# Minibinder mutations against a YCII-related domain-containing protein

The target was a YCII-related domain-containing protein from Ktedonobacteria.

Target sequence: MFDIPENMIVYYLRLLKRGPNWTPEETPELEQLQSAHLAYGQKLRAEGKLIINGPLIDNGYLRGCGIFRTASLEEAQALSDADPAVQAGRLVSEVHPWMTFKGIFPD

Starting binder: SKYYLSDILAKIILKLIISARIREYGRENVQKDPELVEKIKKLLREYFKYFSDWSDETIDELVDKYIFN

The two are predicted to dock like this:
């Protein structure tokens, strides 16, 4: 569909998965990377680029998810790729355009 | 698998919607206000009737789980 119905909006769904450098160990270096990853998400939320995000805690391949509110898929993908955990290869990101009803998320 | 990804996406989307409403109003405020809980349930029932075969009862149980647990 090339047109967006008036009662709908496009968000960008972000999925974070284990990346090629993912390990199960807990080290000071990985704790620092986790802190940078969390701070990056907070920054994106403060800038209005992320509506909501959070971890998946079932110990599966999918590690996290979020909803971008950006002008384009390309912007959302670039923001997701700049995540320190993605840059380090600990996570890999997928970003998908997702059409849904206006009002499903708060303004 | 195809079915597994569809079920996981539905749960992810439901959790994200609930989490966004909880962030907007505060968890304790939502927990104390049955009308806000019902508004969240109505929103999700309408959304998921187009995108899943979950029953209203399943949706209600998931909302209660994520708000109160």
């Amino acid at each position: 569909m090339f047109d967006i119905p008036e009662n709908m909006i496009v968000y960008y769904l972000r999925l974070l998965k284990r990346g090629p450098n993912w390990t199960p160990e807990e080290t000071p270096e990985l704790e620092q990377l986790q802190s940078a990853h969390l701070a990056y998400g907070q920054k994106l939320r403060a800038e209005g680029k992320l509506i909501i995000n959070g971890p998946l805690i079932d110990n599966g391949y999918l590690r996290g998810c979020g909803i971008f509110r950006t002008a384009s898929l390309e912007e959302a993908q670039a923001l997701s790729d700049a995540d320190p955990a993605v840059q380090a290869g600990r996570l890999v990101s997928e970003v998908h355009p997702w059409m849904t009803f206006k009002g499903i998320f708060p303004d | 698998s195809k079915y597994y990804l569809s079920d996981i996406l539905a749960k992810i989307i439901l959790k994200l919607i609930i989490s966004a409403r909880i962030r907007e109003y505060g968890r304790e405020n939502v927990q104390k206000d049955p009308e806000l809980v019902e508004k969240i349930k109505k929103l999700l029932r309408e959304y998921f009737k187009y995108f899943s075969d979950w029953s209203d009862e399943t949706i209600d149980e998931l909302v209660d789980k994520y708000i109160f647990n």

All structures were generated by a model, and all binding effects were computed from them rather than measured.

## The binder's periphery and helix 1

With L5Q and T58E, computed binding went up. Binder position 5 lay in a loop and position 58 in helix 4, and neither held a steady target contact before or after, so the contacts did not explain the gain. This mutant became the working design.

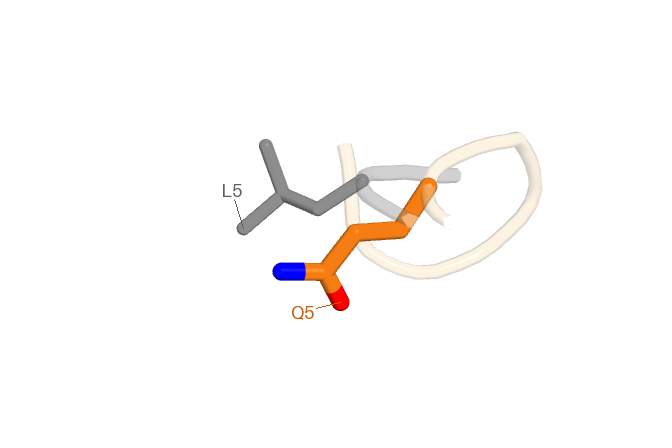
L5Q, with the old side chain gray and the new one orange; target residues, blue in the close-ups, are too distant to appear here. Throughout, dashed lines are the polar contacts of just the one model drawn; the text follows the consensus of the predictions, so the two can differ.

L9M with I17T was predicted to bind much more weakly, and the model could not place it reliably. In binder helix 1, Leu9 had only grazed target Leu13, while Ile17 had packed against target Ile104 and Phe105. Threonine's hydroxyl may have suited that nonpolar patch poorly, though the two mutations were not separated. Neither was kept.

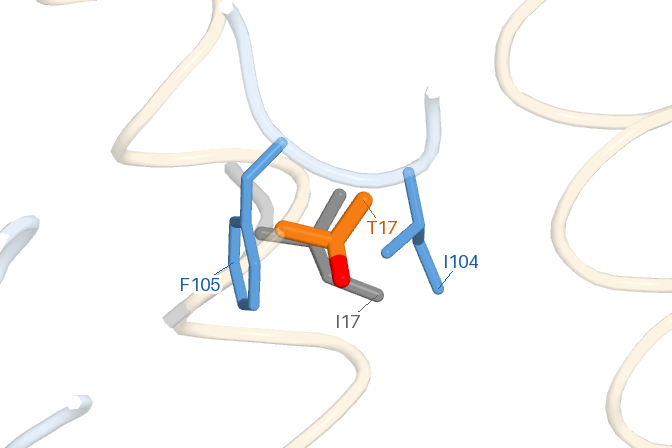
I17T beside target Ile104 and Phe105.

Predicted affinity fell sharply for L16M, R21E and F51Y together, leaving no dependable pose. Binder Leu16 had rested on target Ile52, Cys65, Ile67 and Phe105, and Phe51, in helix 3, on target Phe101. Binder Arg21 had hydrogen-bonded to the backbone of target Gly103 and Ile104. Glutamate cannot donate such bonds, which was one possible cause among the three discarded mutations.

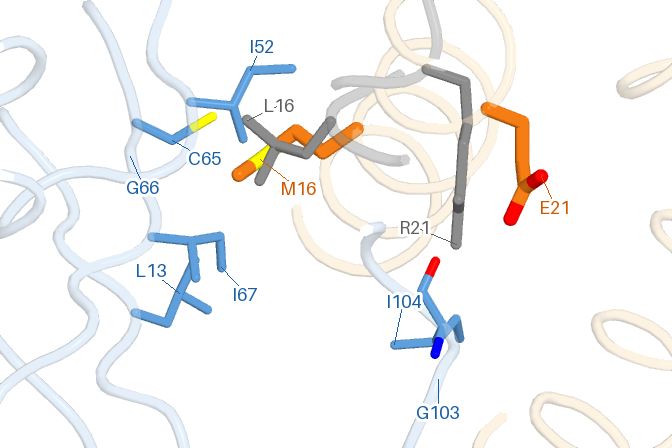
L16M and R21E, with target residues including Ile52, Cys65, Ile67, Gly103 and Ile104.

A mutant carrying K15D and A20V was far less likely to bind, by the model, and was dropped without a credible pose. Binder Lys15 had hydrogen-bonded to the backbone of target Pro55, and Ala20 had nestled among target Ile52, Phe105 and Pro106. Aspartate probably could not replace the bond, and valine may have crowded the space.

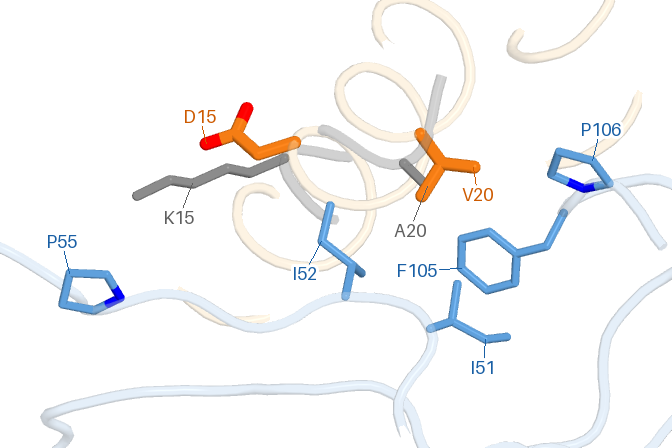
K15D and A20V near target Ile52, Pro55, Phe105 and Pro106.

L16Y alone made predicted binding much weaker, with no trustworthy placement of the binder. Leucine had fitted against the target's strand residues Ile52, Cys65 and Ile67, so a large ring with a polar tip was probably a poor match there. The working design kept Leu16.

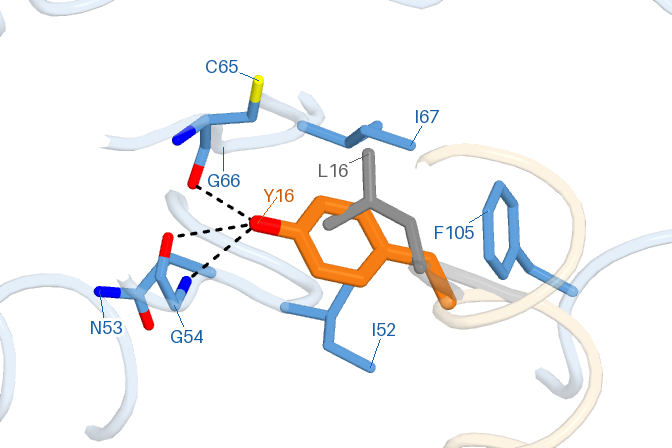
L16Y facing target Ile52, Cys65, Ile67 and Phe105.

## The target's Gly103–Pro106 loop and neighboring strands

R21Y made predicted binding much stronger. Arginine had hydrogen-bonded to the backbone of target Gly103 and Ile104 and packed on Pro106. Tyrosine retained the Ile104 bond and lay against Ile104, Phe105 and Pro106, which suggested that this loop rewarded a broad aromatic face that could still form a hydrogen bond.

Other contacts shifted too. Binder Glu46 took over from Tyr50 against target Phe101, and binder Tyr47 gained hydrogen bonds to target Trp98 and the Met99 backbone. Binder Lys15 lost its bond to target Pro55, and binder Leu16 left target Phe105. R21Y joined the working design.

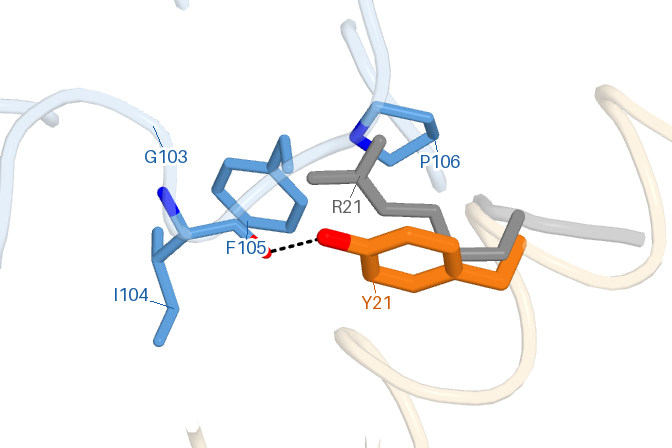
R21Y along target Gly103, Ile104, Phe105 and Pro106.

Computed binding went down steeply with A20E, and the model found no convincing complex. Alanine's methyl group had sat among target Ile52, Phe105 and Pro106, where glutamate would presumably have forced both bulk and charge into a tight, nonpolar space. Ala20 stayed.

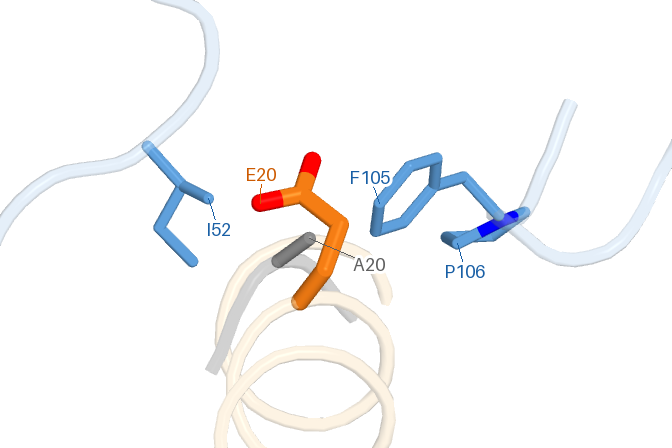
A20E amid target Ile52, Phe105 and Pro106.

For I12R with Y47W, predicted affinity fell a long way, and the pose became uncertain. Binder Ile12 had packed on target Leu56 and Cys65, an unpromising place for a charge. Binder Tyr47 had touched target Trp98, Thr100, Phe101 and Ile104, and tryptophan might have disturbed that packing or its hydrogen bonds. Either could have been responsible, and both were set aside.

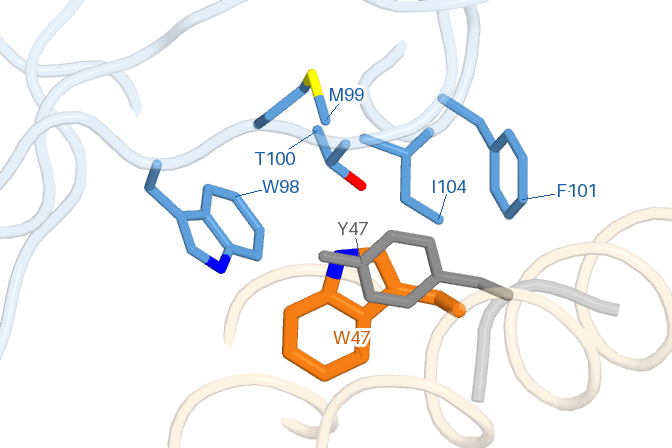
Y47W near target Trp98, Met99, Thr100, Phe101 and Ile104.

The combination of L16G, I17A and E46L was predicted to bind far more weakly and was abandoned with no reliable docking. Binder Leu16 had covered target Ile52, Asn53 and Cys65 through Ile67, Ile17 had met target Trp98, Ile104 and Phe105, and Glu46 had touched target Phe101. Shrinking the two helix 1 side chains probably hollowed out the interface, and glycine may also have loosened the helix. The effect of E46L could not be distinguished.

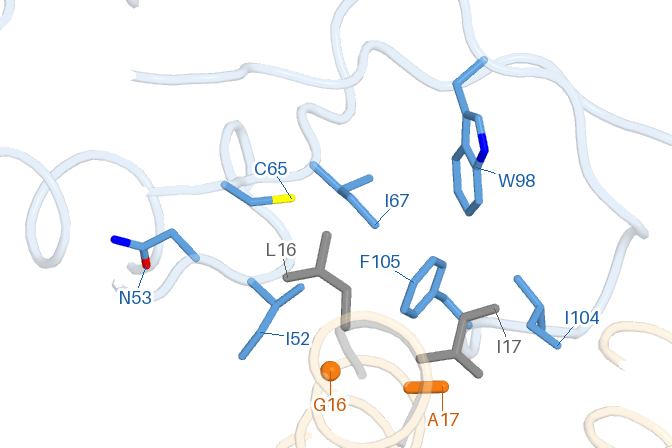
L16G and I17A opposite target residues including Ile52, Cys65, Ile67, Trp98 and Phe105.

E24L left the binder much less likely to bind, by the model, and was not adopted. Both side chains packed on target Pro106. Elsewhere, binder Tyr47 lost its bond to the target's Met99 backbone, binder Arg23 traded packing on target Arg45 for a bond to the Ile51 backbone, and binder Tyr50 regained target Phe101. These modest shifts did not readily explain so large a drop.

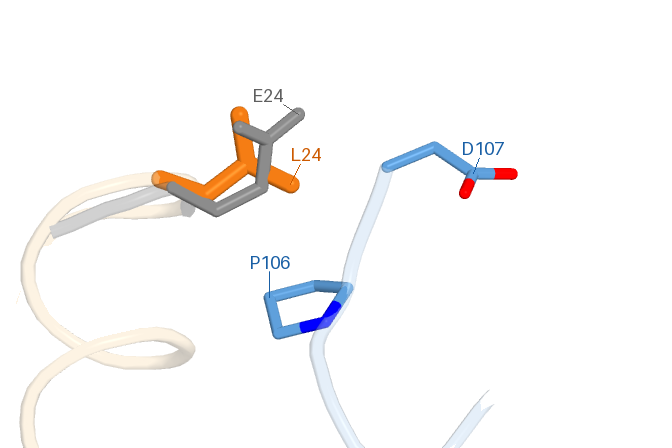
E24L next to target Pro106 and Asp107.

When A20I was paired with R23I, computed binding went down greatly, and the working design was unchanged. Binder Ile20 kept alanine's partners and added target Ile51, while Ile23 stayed on target Ile52 but lost arginine's contact with Arg45. Binder Leu16 and Ser19 both came away from target Ile52, despite new contacts elsewhere. The larger residue at 20 may have wedged helix 1 off the strand, consistent with the valine and glutamate mutants, although R23I could have contributed.

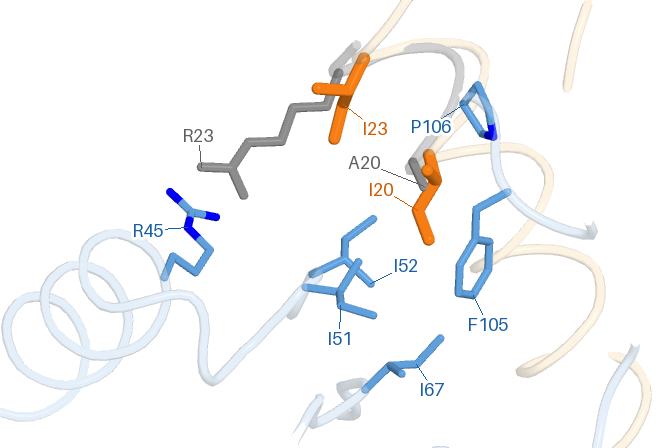
A20I and R23I with target residues including Arg45, Ile51, Ile52 and Pro106.

## Helix 3 and the target's Trp98–Pro106 stretch

The mutant with E24H, Y47Q and I59V was predicted to bind more tightly. Binder His24 packed on target Pro106 as glutamate had, and position 59 remained away from the target. Gln47 exchanged tyrosine's many contacts for a hydrogen bond to target Thr100, while binder Tyr50 settled against target Met8 and Phe101. The slimmer residue may have let helix 3 seat differently, but no single mutation could be credited. All three entered the working design.

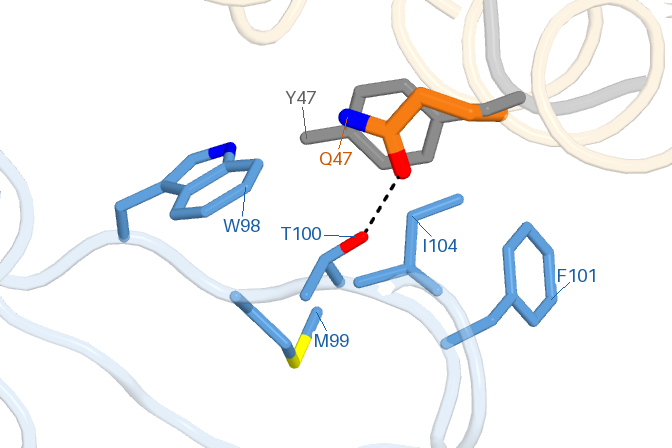
Y47Q alongside target Trp98, Met99, Thr100, Phe101 and Ile104.

Y21R, H24Q and Q47Y together made predicted affinity fall markedly. Binder Arg21 recovered its backbone bonds to target Gly103 and Ile104 but lacked tyrosine's packing on Ile104 and Phe105. Gln24 still touched target Pro106, and Tyr47 packed on target Phe101 and Ile104 without the Thr100 bond. Binder Ile17 also left target Trp98, and binder Tyr50 left target Met8. Given the earlier effect of R21Y alone, losing that ring probably mattered. None was retained.

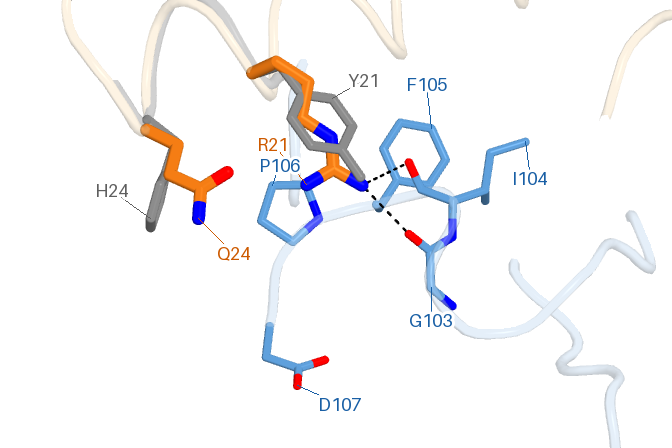
Y21R and H24Q by the target loop from Gly103 to Asp107.

Predicted binding was far weaker with I13M, S19D and Y21E, a mutant that the model could not position with confidence. Binder Ile13 had packed on target Trp98, Ser19 on target Ile52, and Tyr21 along the target's Ile104–Pro106 loop. Removing the ring and bringing two negative charges toward nonpolar surfaces plausibly hurt, though individual effects were unresolved. The mutant was discarded.

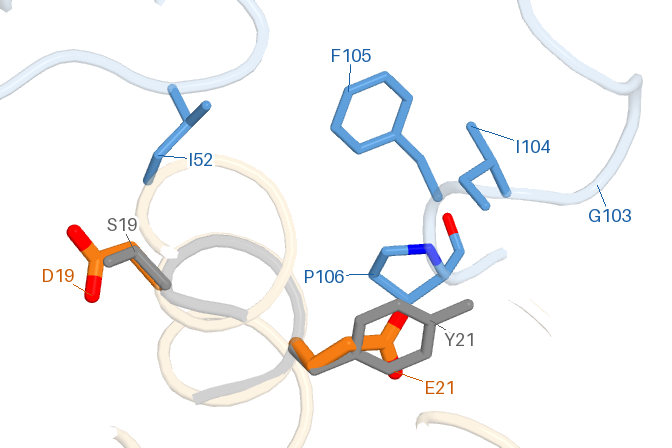
S19D and Y21E laid onto the earlier design's pose, near target Ile52 and Gly103 through Pro106.

## Interface edges near target Leu13 and Arg45

L9I, R23M and L43Y sent computed binding down by a wide margin, so none was carried forward. Binder Ile9 brushed target Leu15 instead of Leu13. Met23 kept target Ile52 but lost Arg45, removing both a contact and a close pairing of positive charges. Tyr43 packed on target Gly103 and Ile104, which leucine had scarcely reached. The contacts offered no clear cause for the decline.

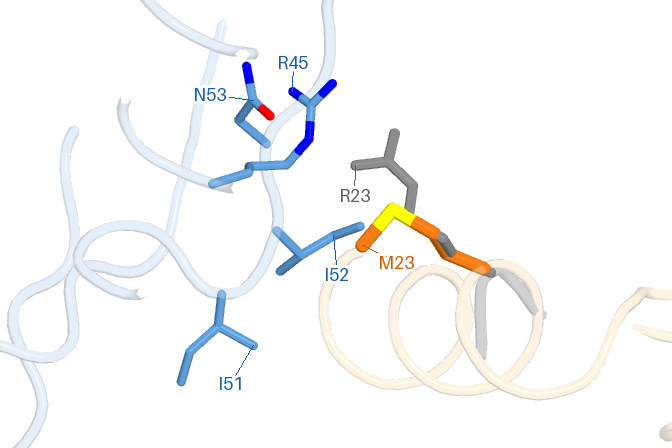
R23M near target Arg45, Ile51, Ile52 and Asn53.

With L9I, I17V and R23E, predicted affinity was essentially unchanged. Binder Ile9 now packed on target Leu13, and Glu23 formed a salt bridge with target Arg45 but no longer packed on Ile52. Binder Val17 held target Ile104 and Phe105 while losing Trp98. Gains and losses may have cancelled, or all may have been small. The working design stayed as it was.

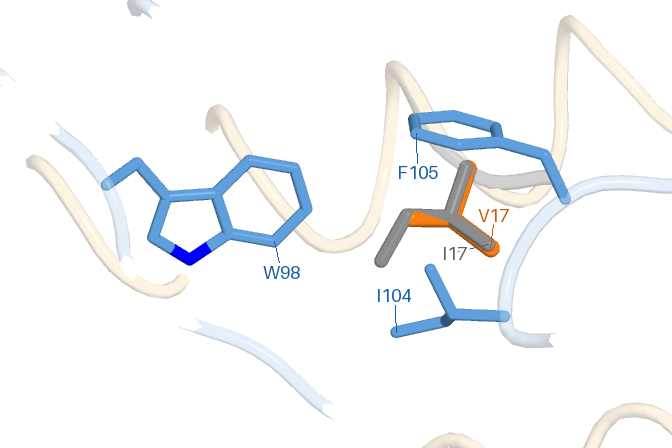
I17V with target Trp98, Ile104 and Phe105.

## What this target wants from a binder

The best design carried L5Q, R21Y, E24H, Y47Q, T58E and I59V. It had a confidently modelled interface and was predicted to bind much more tightly than the starting binder.

Final binder: SKYYQSDILAKIILKLIISAYIRHYGRENVQKDPELVEKIKKLLREQFKYFSDWSDEEVDELVDKYIFN

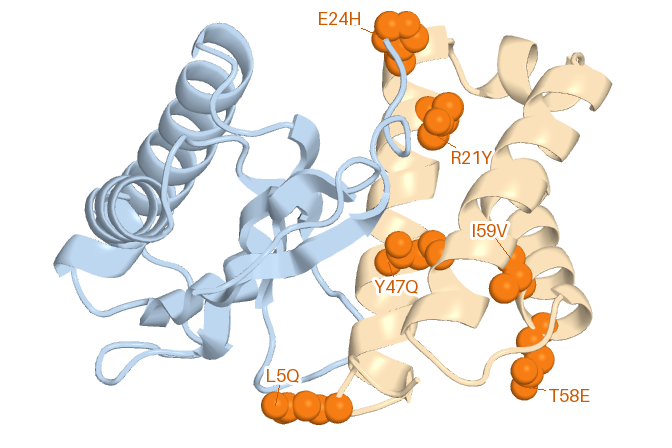
The whole final complex, with the target pale blue, the binder pale orange and side chains that differ from the start as orange spheres.

The predictions favored a closely fitted, mostly nonpolar face on binder helix 1. Ile12 and Leu16 covered the target surface around Ile52, Leu56, Cys65 and Ile67, while Ile13 and Ile17 met target Trp98, with Ile17 also reaching Ile104 and Phe105. Binder position 20 did best as a small alanine. The clearest single gain came from binder Tyr21, which combined aromatic packing on the target's Ile104–Pro106 loop with a backbone hydrogen bond.

Around this core, the predictions favored a combination that included binder His24 on target Pro106 and Gln47 bonded to target Thr100, with binder Tyr50 and Phe51 against target Met8 and the Met99–Phe101 strand. Arginine and, in one combination, glutamate were both tolerated at binder position 23, but a salt bridge to target Arg45 brought no net predicted gain.

Single mutants argued against tyrosine at binder position 16, glutamate at 20 and leucine at 24. Combined mutants gave less certain warnings against enlarging 20, stripping back 16 and 17, placing charge at 12, 19 or 21, and making 23 nonpolar.